# Side-chain swaps in a nanobody against a Polyangium esterase

The starting design was a 117-residue nanobody posed against an esterase family protein from Polyangium, possibly a single domain of it. No binder was made or assayed; all structures and outcomes were computed.

Target: MNTEQVVVEGKDYTRTVWFIAGPQATEHPLCVFLDGEYYLERVGALPILQELIASQRIPQMSFAFVPSNGPQSRHEDFVCNDRFARFISEDLVRWARNRASTIRGERNLVCGLSLSGLASAHMTLTHPHVFSSALSQSGSFWWERKRFASLARAFPKISSRHWLSVGDQELEDNATHPPTGMRQEFTQVAGVQSAVDALKASGAKVRHHVFHGAHAFEPWRAELADALQWLCSA

Starting design: QVQLVESGGGLVQPGGSLRLSCAASRSISDFYSVGWYRQAPGKERESVASHLSSGITNYADSVKGRFTISRDNAKNTVYLQMNSLKPEDTAVYYCTTHNRFDLEESWGQGTQVTVSS

A model of the two together, with the target as the first chain:
């Protein structure tokens, strides 16, 4: 797979993105990876995506790996932030479609881990016309005492498809997270359960995957192929 | 950011023991996990052992029962006790910390462990 680095400028954000174009002749989805530097370097997404496409377990598609802008920015951008959701769902998608006209404007995928897992699920709520599928690997759904679950329950109908995973060892609670001092009152396990329950209650298609392990890149790598295949099987 | 300095590596005969130490520049109690990775020549880096802030420890199957991770919060030091060493344990061993919140990892420079007769 041939990656290129490109600068994407939007209204509120500028990011250097790693982009992989899909087939020029065939309409296809865009799959966006938040925390793109971690997905490339620690999860090792490229070999996994190449094998999935070669084996036809997922369709050919375009990929965008969007880096974070460091810990301070992650605390702001990934916590149900409407301006960041707009940058990804509108500015990035517009840029991608201008570069590759066969990228579709709807039924796209957004993926994240930890705080970006929360952001990925949030974008299916704010921009359901763009993103219909989200991957949330160990998503930080404890944020603001499970505020995401409350937001999801306020929707009378959610039609999106979600892989929500968490490690069975993610049992720390009552934590404070530098650099902003963000508080975590609930375990990752409990936070993810609340998101699963809320999304199901509003009609979403949910796979709740509890893996053996901790908040770590190795289990996220191990599940990625199965998660993407399931998300794409709709 | 934390700085990590490993020590205690060296050459040892099969069946021998070594204790690796990792001195941290700040409190290790602040991290979600501390741990050890290793990389053998021509192989990918692999997790060896981890110690979560919850107290949970994890070990690679290849080292279970032979290696023990521990930590001394007062000294900001992480240890790896390696017993019954095998030639397959020959690698550079890296101390790591994982800040769950921003996913930032810190890595030491590594210490060489060589197990040979």
């Amino acid at each position: 797979m041939n990656t290129e680095q490109v600068v994407v400028e939007g209204k509120d954000y500028t990011r250097t993105v790693w982009f992989i174009a899909g087939p020029q002749a065939t309409e296809h989805p865009l799959c966006v990876f938040l925390d793109g530097e971690y997905y490339l370097e620690r999860v090792g997404a490229l070999p996994i995506l190449q094998e999935l496409i070669a084996s036809q377990r997922i369709p050919q598609m375009s990929f965008a790996f969007v880096p974070s802008n460091g810990p301070q920015s992650r605390h702001e951008d990934f916590v149900c932030n409407d301006r960041f959701a707009r940058f990804i769902s509108e500015d990035l998608v517009r840029w991608a479609r201008n570069r590759a006209s066969t990228i579709r404007g709807e039924r796209n995928l957004v993926c994240g881990l930890s705080l970006s897992g929360l952001a990925s699920a949030h974008m299916t709520l704010t921009h359901p016309h763009v993103f219909s599928s989200a991957l949330s690997q160990s998503g930080s759904f404890w944020w603001e005492r499970k505020r995401f679950a409350s937001l999801a329950r306020a929707f009378p109908k959610i039609s999106s498809r979600h892989w929500l995973s968490v490690g069975d060892q993610e049992l720390e609670d009552n934590a404070t997270h530098p650099p902003t001092g963000m508080r975590q009152e609930f375990t990752q396990v409990a936070g993810v359960q609340s998101a699963v329950d809320a999304l199901k209650a509003s009609g979403a298609k949910v796979r709740h995957h509890v893996f053996h392990g901790a908040h770590a890149f190795e289990p996220w790598r191990a599940e990625l192929a199965d998660a993407l295949q399931w998300l794409c099987s709709a | 950011q934390v700085q990590l300095v490993e020590s205690g590596g060296g050459l040892v005969q099969p069946g021998g023991s070594l204790r690796l130490s990792c001195a941290a520049s700040r409190s290790i109690s602040d991290f979600y996990s501390v741990g050890w990775y290793r990389q053998a020549p021509g192989k990918e880096r692999e997790s060896v052992a981890s110690h979560l802030s919850s107290g949970i420890t994890n070990y690679a199957d290849s080292v279970k029962g032979r290696f023990t991770i521990s930590r001394d919060n007062a000294k900001n030091t992480v240890y790896l006790q390696m017993n019954s060493l095998k030639p397959e344990d020959t690698a550079v061993y890296y101390c790591t910390t994982h800040n769950r919140f921003d996913l930032e990892e810190s890595w030491g420079q590594g210490t060489q462990v060589t197990v040979s007769s």

Numbering is sequential along each chain, without an antibody scheme.

In CDR3, Phe101 lay against the target's His75, Leu115, Trp142, His177 and Met182, and Leu103 against its Phe217 and Trp220. Binder Glu105 formed a salt bridge with target Arg42, which framework Tyr37 also reached. CDR1's Tyr32 hydrogen-bonded to the backbone of target His215, while CDR2 met the target's Gln169, Glu172 and Ala214. Each mutant was compared with the baseline, the best design up to that point.

## T57I + H98R + F101L

In the T57I + H98R + F101L mutant, predicted recognition of the target improved over the starting design. Arg98 gained a hydrogen bond to the backbone of target His215, which His98 had only grazed, although it brought positive charge near target Arg42. Leu101 kept the target's His75, Leu115 and His177 but lost Phe101's other contacts. Position 57 stayed uninvolved. The new bond may have outweighed the losses, but no swap was isolated. All three entered the baseline.

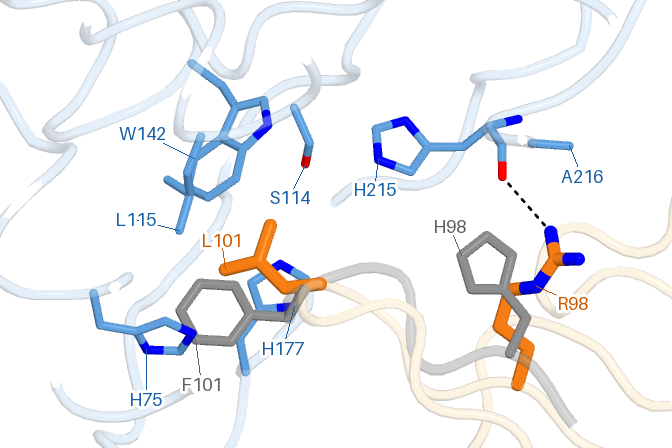
F101L and H98R, with old side chains in gray, new ones in orange, and target residues including Leu115, His177 and His215 in blue. Each close-up shows one of several predicted models, with close polar atoms joined by dashes; the discussion ignores those that don't recur across predictions.

## R98G + L103M

The computed consequence of R98G + L103M was greatly weakened binding, and the mutant was dropped. It had no reliable pose, so its contacts were unknown. Glycine removed the side chain that bonded to target His215 and may have loosened CDR3. Flexible methionine may also have fitted the target's Phe217 and Trp220 less well than leucine.

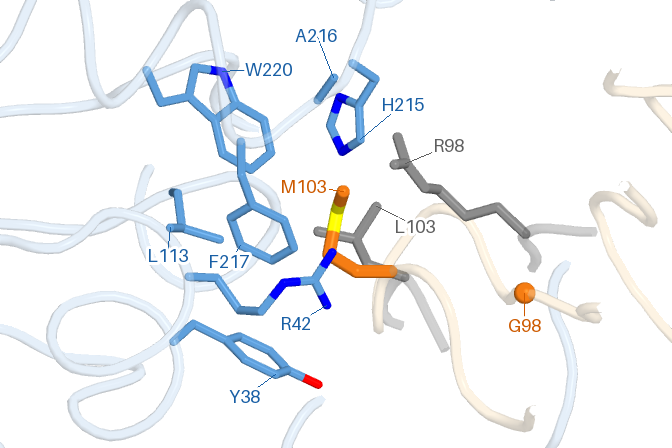
L103M and R98G near target Tyr38, Arg42, His215, Phe217 and Trp220.

## Y32W + L101Y

For Y32W + L101Y, predicted affinity declined steeply from the baseline, which was retained. No placement could be trusted. Tryptophan lacks the hydroxyl with which Tyr32 probably bonded to target His215. Since phenylalanine had been accommodated at binder position 101, any problem with tyrosine there more likely came from its hydroxyl than its ring.

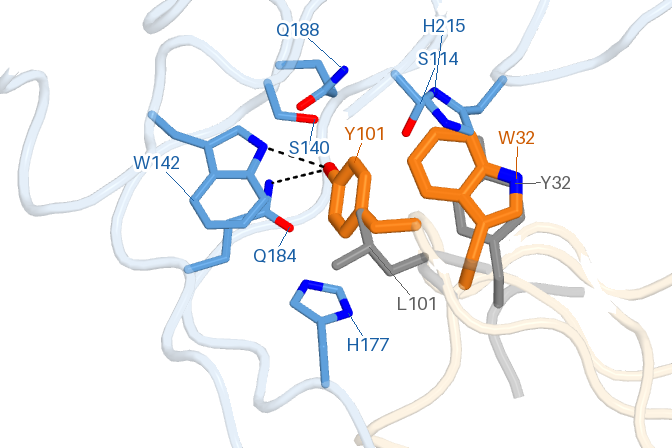
L101Y and Y32W with target Ser114, Trp142, His177 and His215.

## R100L + E105S

When R100L + E105S was put into the binder, modelled affinity rose, and both swaps were carried forward. Leu100 gave up arginine's salt bridge with target Glu172 but kept contact with target His177 and added His215. Ser105 lost the bridge to target Arg42. Meanwhile, binder Leu101 bonded through its backbone to target Arg74, Leu103 reached target Tyr38, and Arg98 no longer lay near Arg42. Better seating of CDR3 may have offset the lost charge pairs.

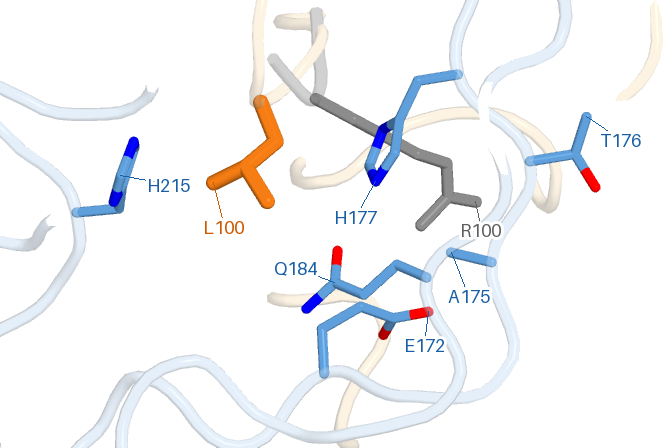
R100L among target Glu172, His177 and His215.

## Y32N + L101Y + L103D

Relative to the baseline, Y32N + L101Y + L103D sharply lowered predicted affinity and was discarded. The model found no dependable pose. Asp103 would put a charge where leucine had touched the target's Tyr38, Leu113, Phe217 and Trp220, probably a costly burial. Asn32 may have been too short to reach target His215, and Tyr101 again shared in a loss.

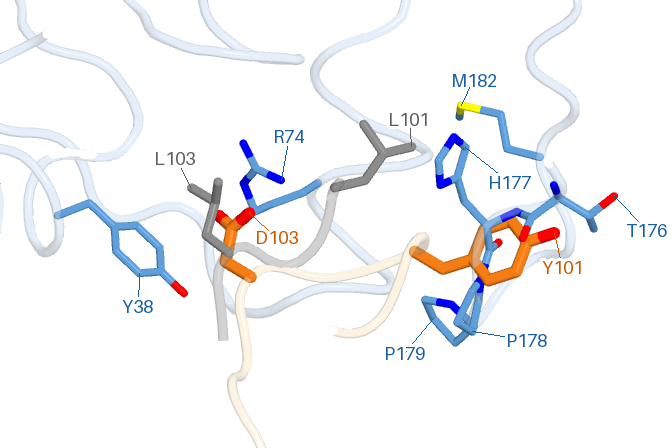
L101Y and L103D, laid onto the earlier design's pose, near target Tyr38, Arg74, His177 and Met182.

## S53T + E104L

In the S53T + E104L mutant, computed recognition was far poorer, and neither swap was kept. Ser53 had hydrogen-bonded to target Glu172, while Glu104 had only brushed target Tyr38. Threonine retains a hydroxyl, so these contacts did not explain the loss of a credible pose.

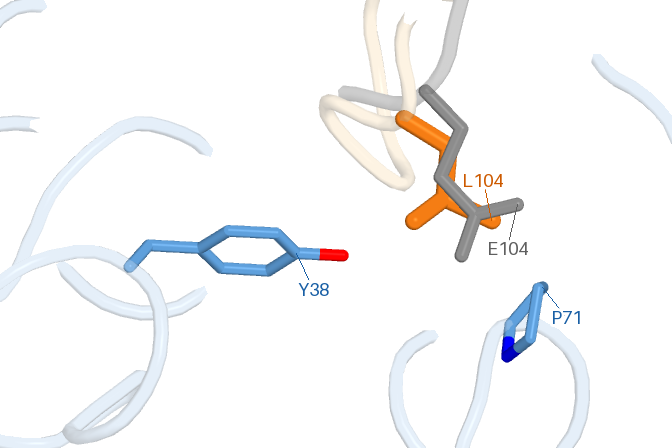
E104L beside target Tyr38 and Pro71.

## R26K + S53Y + S54G

The predicted consequence of R26K + S53Y + S54G was much weaker binding, leaving the baseline unchanged. The pose was unresolved. Arg26 had made no lasting contact, which pointed suspicion at CDR2. A rigid ring at position 53 may have disrupted the bond to target Glu172, and glycine removed the side chain that had rested on target Leu171.

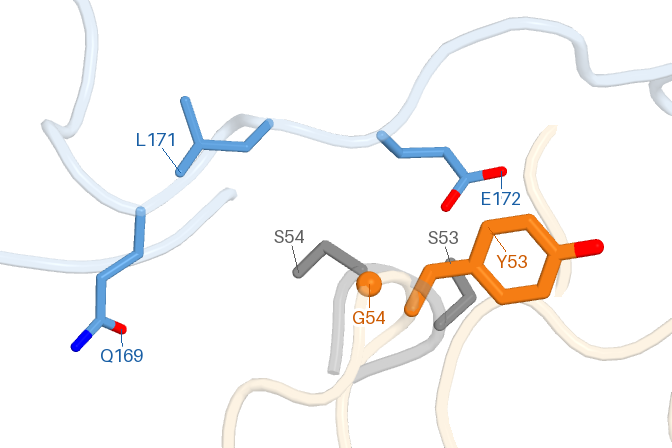
S53Y and S54G, laid onto the earlier design's pose, with target Gln169, Leu171 and Glu172.

## L52E + S53G + L101I

For L52E + S53G + L101I, expected affinity dropped far below the baseline, and the mutant, lacking a reliable pose, was set aside. Glu52 added negative charge to a loop facing acidic target residues, and Gly53 had no side chain to offer target Glu172. Isoleucine, branched closer to the backbone than leucine, may have fitted poorly against the target's Leu115, Trp142 and His177.

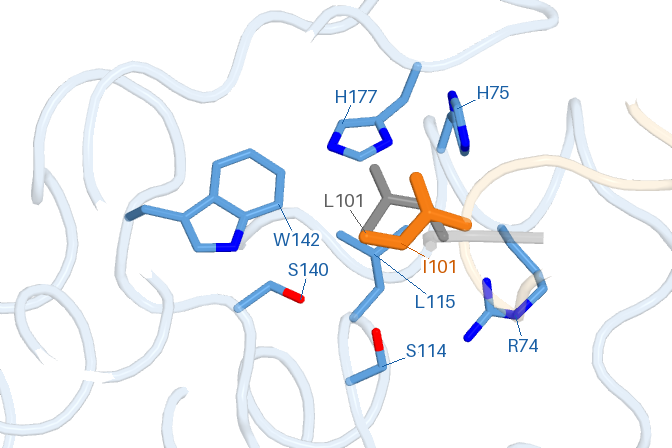
L101I among target Arg74, Leu115, Trp142 and His177.

## S54K

With S54K in the binder, predicted affinity rose, and the swap joined the baseline. Serine had rested on target Leu171. Lysine kept that contact, extended along target Glu172 and formed a salt bridge with target Asp173. This lone swap suggested that a long, positive side chain suited the acidic loop. Elsewhere, binder Tyr37 regained a hydrogen bond to target Glu218, while Tyr32 lost contact with Glu172.

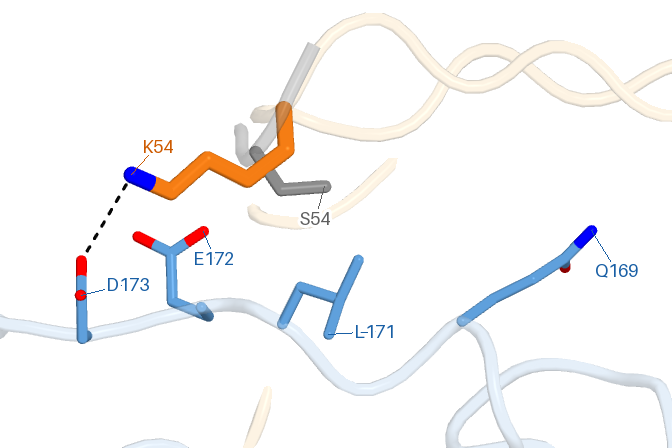
S54K beside target Leu171, Glu172 and Asp173.

## Y32F + S53D + S105I

Against the baseline, Y32F + S53D + S105I greatly lowered modelled affinity and was not retained. Its placement was uncertain. Phe32 lacked the hydroxyl that probably bonded to target His215, and Asp53 would be expected to repel target Glu172. Ser105 had scarcely touched target Arg42, leaving isoleucine's role unclear.

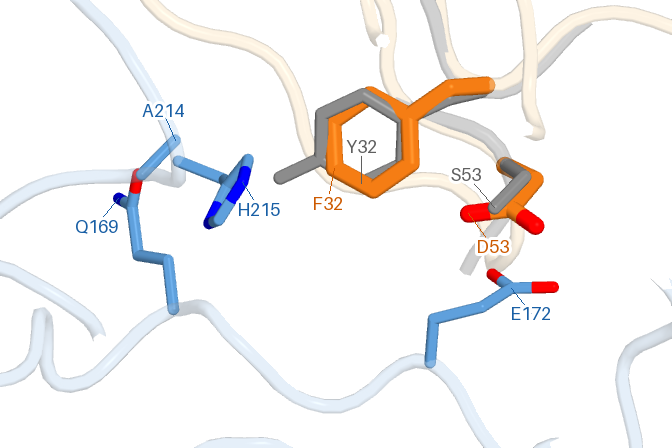
Y32F and S53D, laid onto the earlier design's pose, near target Glu172, Ala214 and His215.

## S53R + N99S

In the S53R + N99S mutant, predicted recognition improved, and it became the baseline. Arg53 replaced serine's hydrogen bond to target Glu172 with a salt bridge and side-chain packing. Ser99 lost asparagine's faint contact with target Pro178. Binder Ser47 and Leu52 settled against target Glu218 and Ala214, respectively, while Glu104 left target Tyr38. Charge pairing was the likeliest source of the gain, although Arg53 was not tried alone.

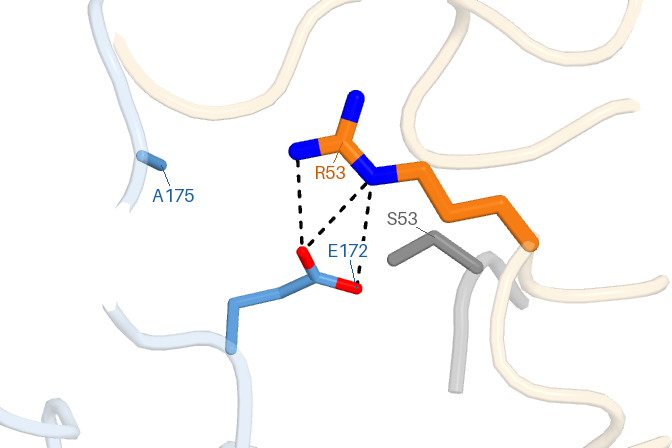
S53R with target Glu172 and Ala175.

## N58D + D102P

The modelled consequence of N58D + D102P was severely weakened binding, so the baseline stood. No trustworthy pose emerged. Asp102 had hydrogen-bonded to target His75 and, through its backbone, to target Tyr38. Proline lacks both a polar side chain and a backbone NH, and could have distorted CDR3. Asp58 may also have disturbed asparagine's bond to target Gln169.

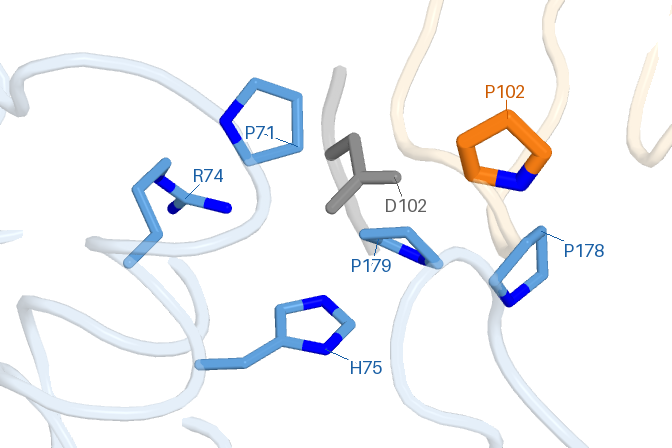
D102P, laid onto the earlier design's pose, near target Pro71, Arg74 and His75.

## R98Y + L103I

For R98Y + L103I, computed affinity declined sharply, and both swaps were abandoned. The binder could not be placed reliably. Tyrosine may have been unable to reproduce arginine's bond to target His215. Isoleucine preserved hydrophobicity but changed the shape presented to the target's Tyr38, Phe217 and Trp220. Either could have been responsible.

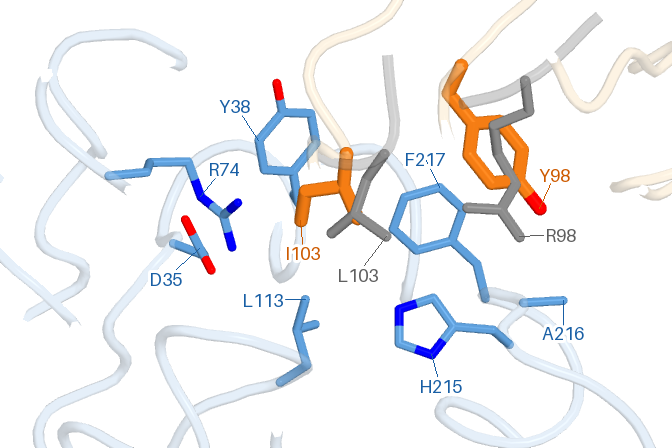
L103I and R98Y with target Tyr38, His215 and Phe217.

## S105E

When S105E was introduced, predicted affinity rose, and the swap was kept. It restored the original glutamate, turning serine's hydrogen bond to target Arg42 into a salt bridge. Binder Arg98 exchanged its bond to target His215 for packing against Phe217, and Glu104 reached target Pro71. In hindsight, the gain from R100L + E105S probably came from Leu100, although the background had since changed.

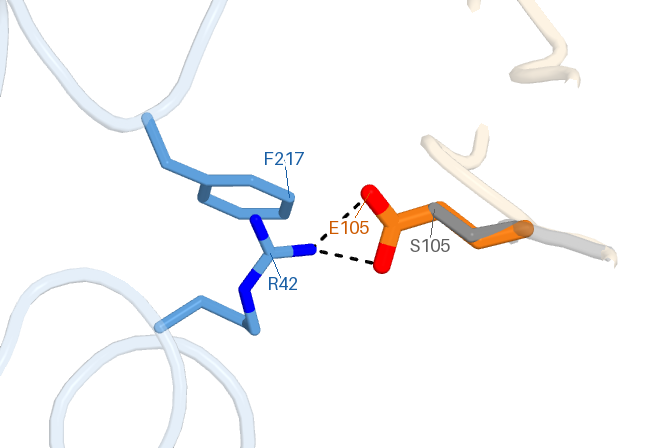
S105E beside target Arg42 and Phe217.

## The resulting design

The best design overall carried S53R + S54K + T57I + H98R + N99S + R100L + F101L. It was predicted to bind far better than the start, with a confidently modelled interface.

Final design: QVQLVESGGGLVQPGGSLRLSCAASRSISDFYSVGWYRQAPGKERESVASHLRKGIINYADSVKGRFTISRDNAKNTVYLQMNSLKPEDTAVYYCTTRSLLDLEESWGQGTQVTVSS

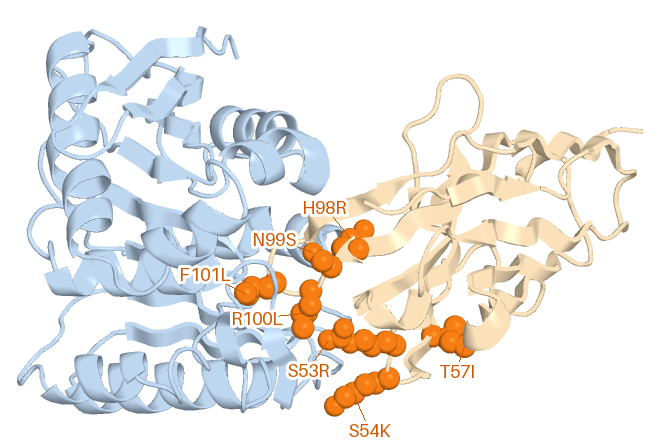
The whole complex, with the target in pale blue, the binder in pale orange and side chains differing from the start as orange spheres.

## What the target wants

The predictions favored complementary charges: binder Arg53 and Lys54 against the target's Glu172 and Asp173, and binder Glu105 against its Arg42. They also favored leucine at binder positions 100, 101 and 103, covering the target's His177 and His215, its Leu115 and Trp142, and its Tyr38, Phe217 and Trp220, respectively. Binder Tyr32, Tyr37, Asn58 and Asp102 supplied polar anchors, and Arg98 was retained despite lying near target Arg42.

The predictions argued against adding acidic residues to CDR2, replacing Tyr32, Arg98 or Leu103, and placing tyrosine or isoleucine at 101 or proline at 102. Each warning came from mutants with several swaps and no reliable pose, so none established the cost of a single substitution.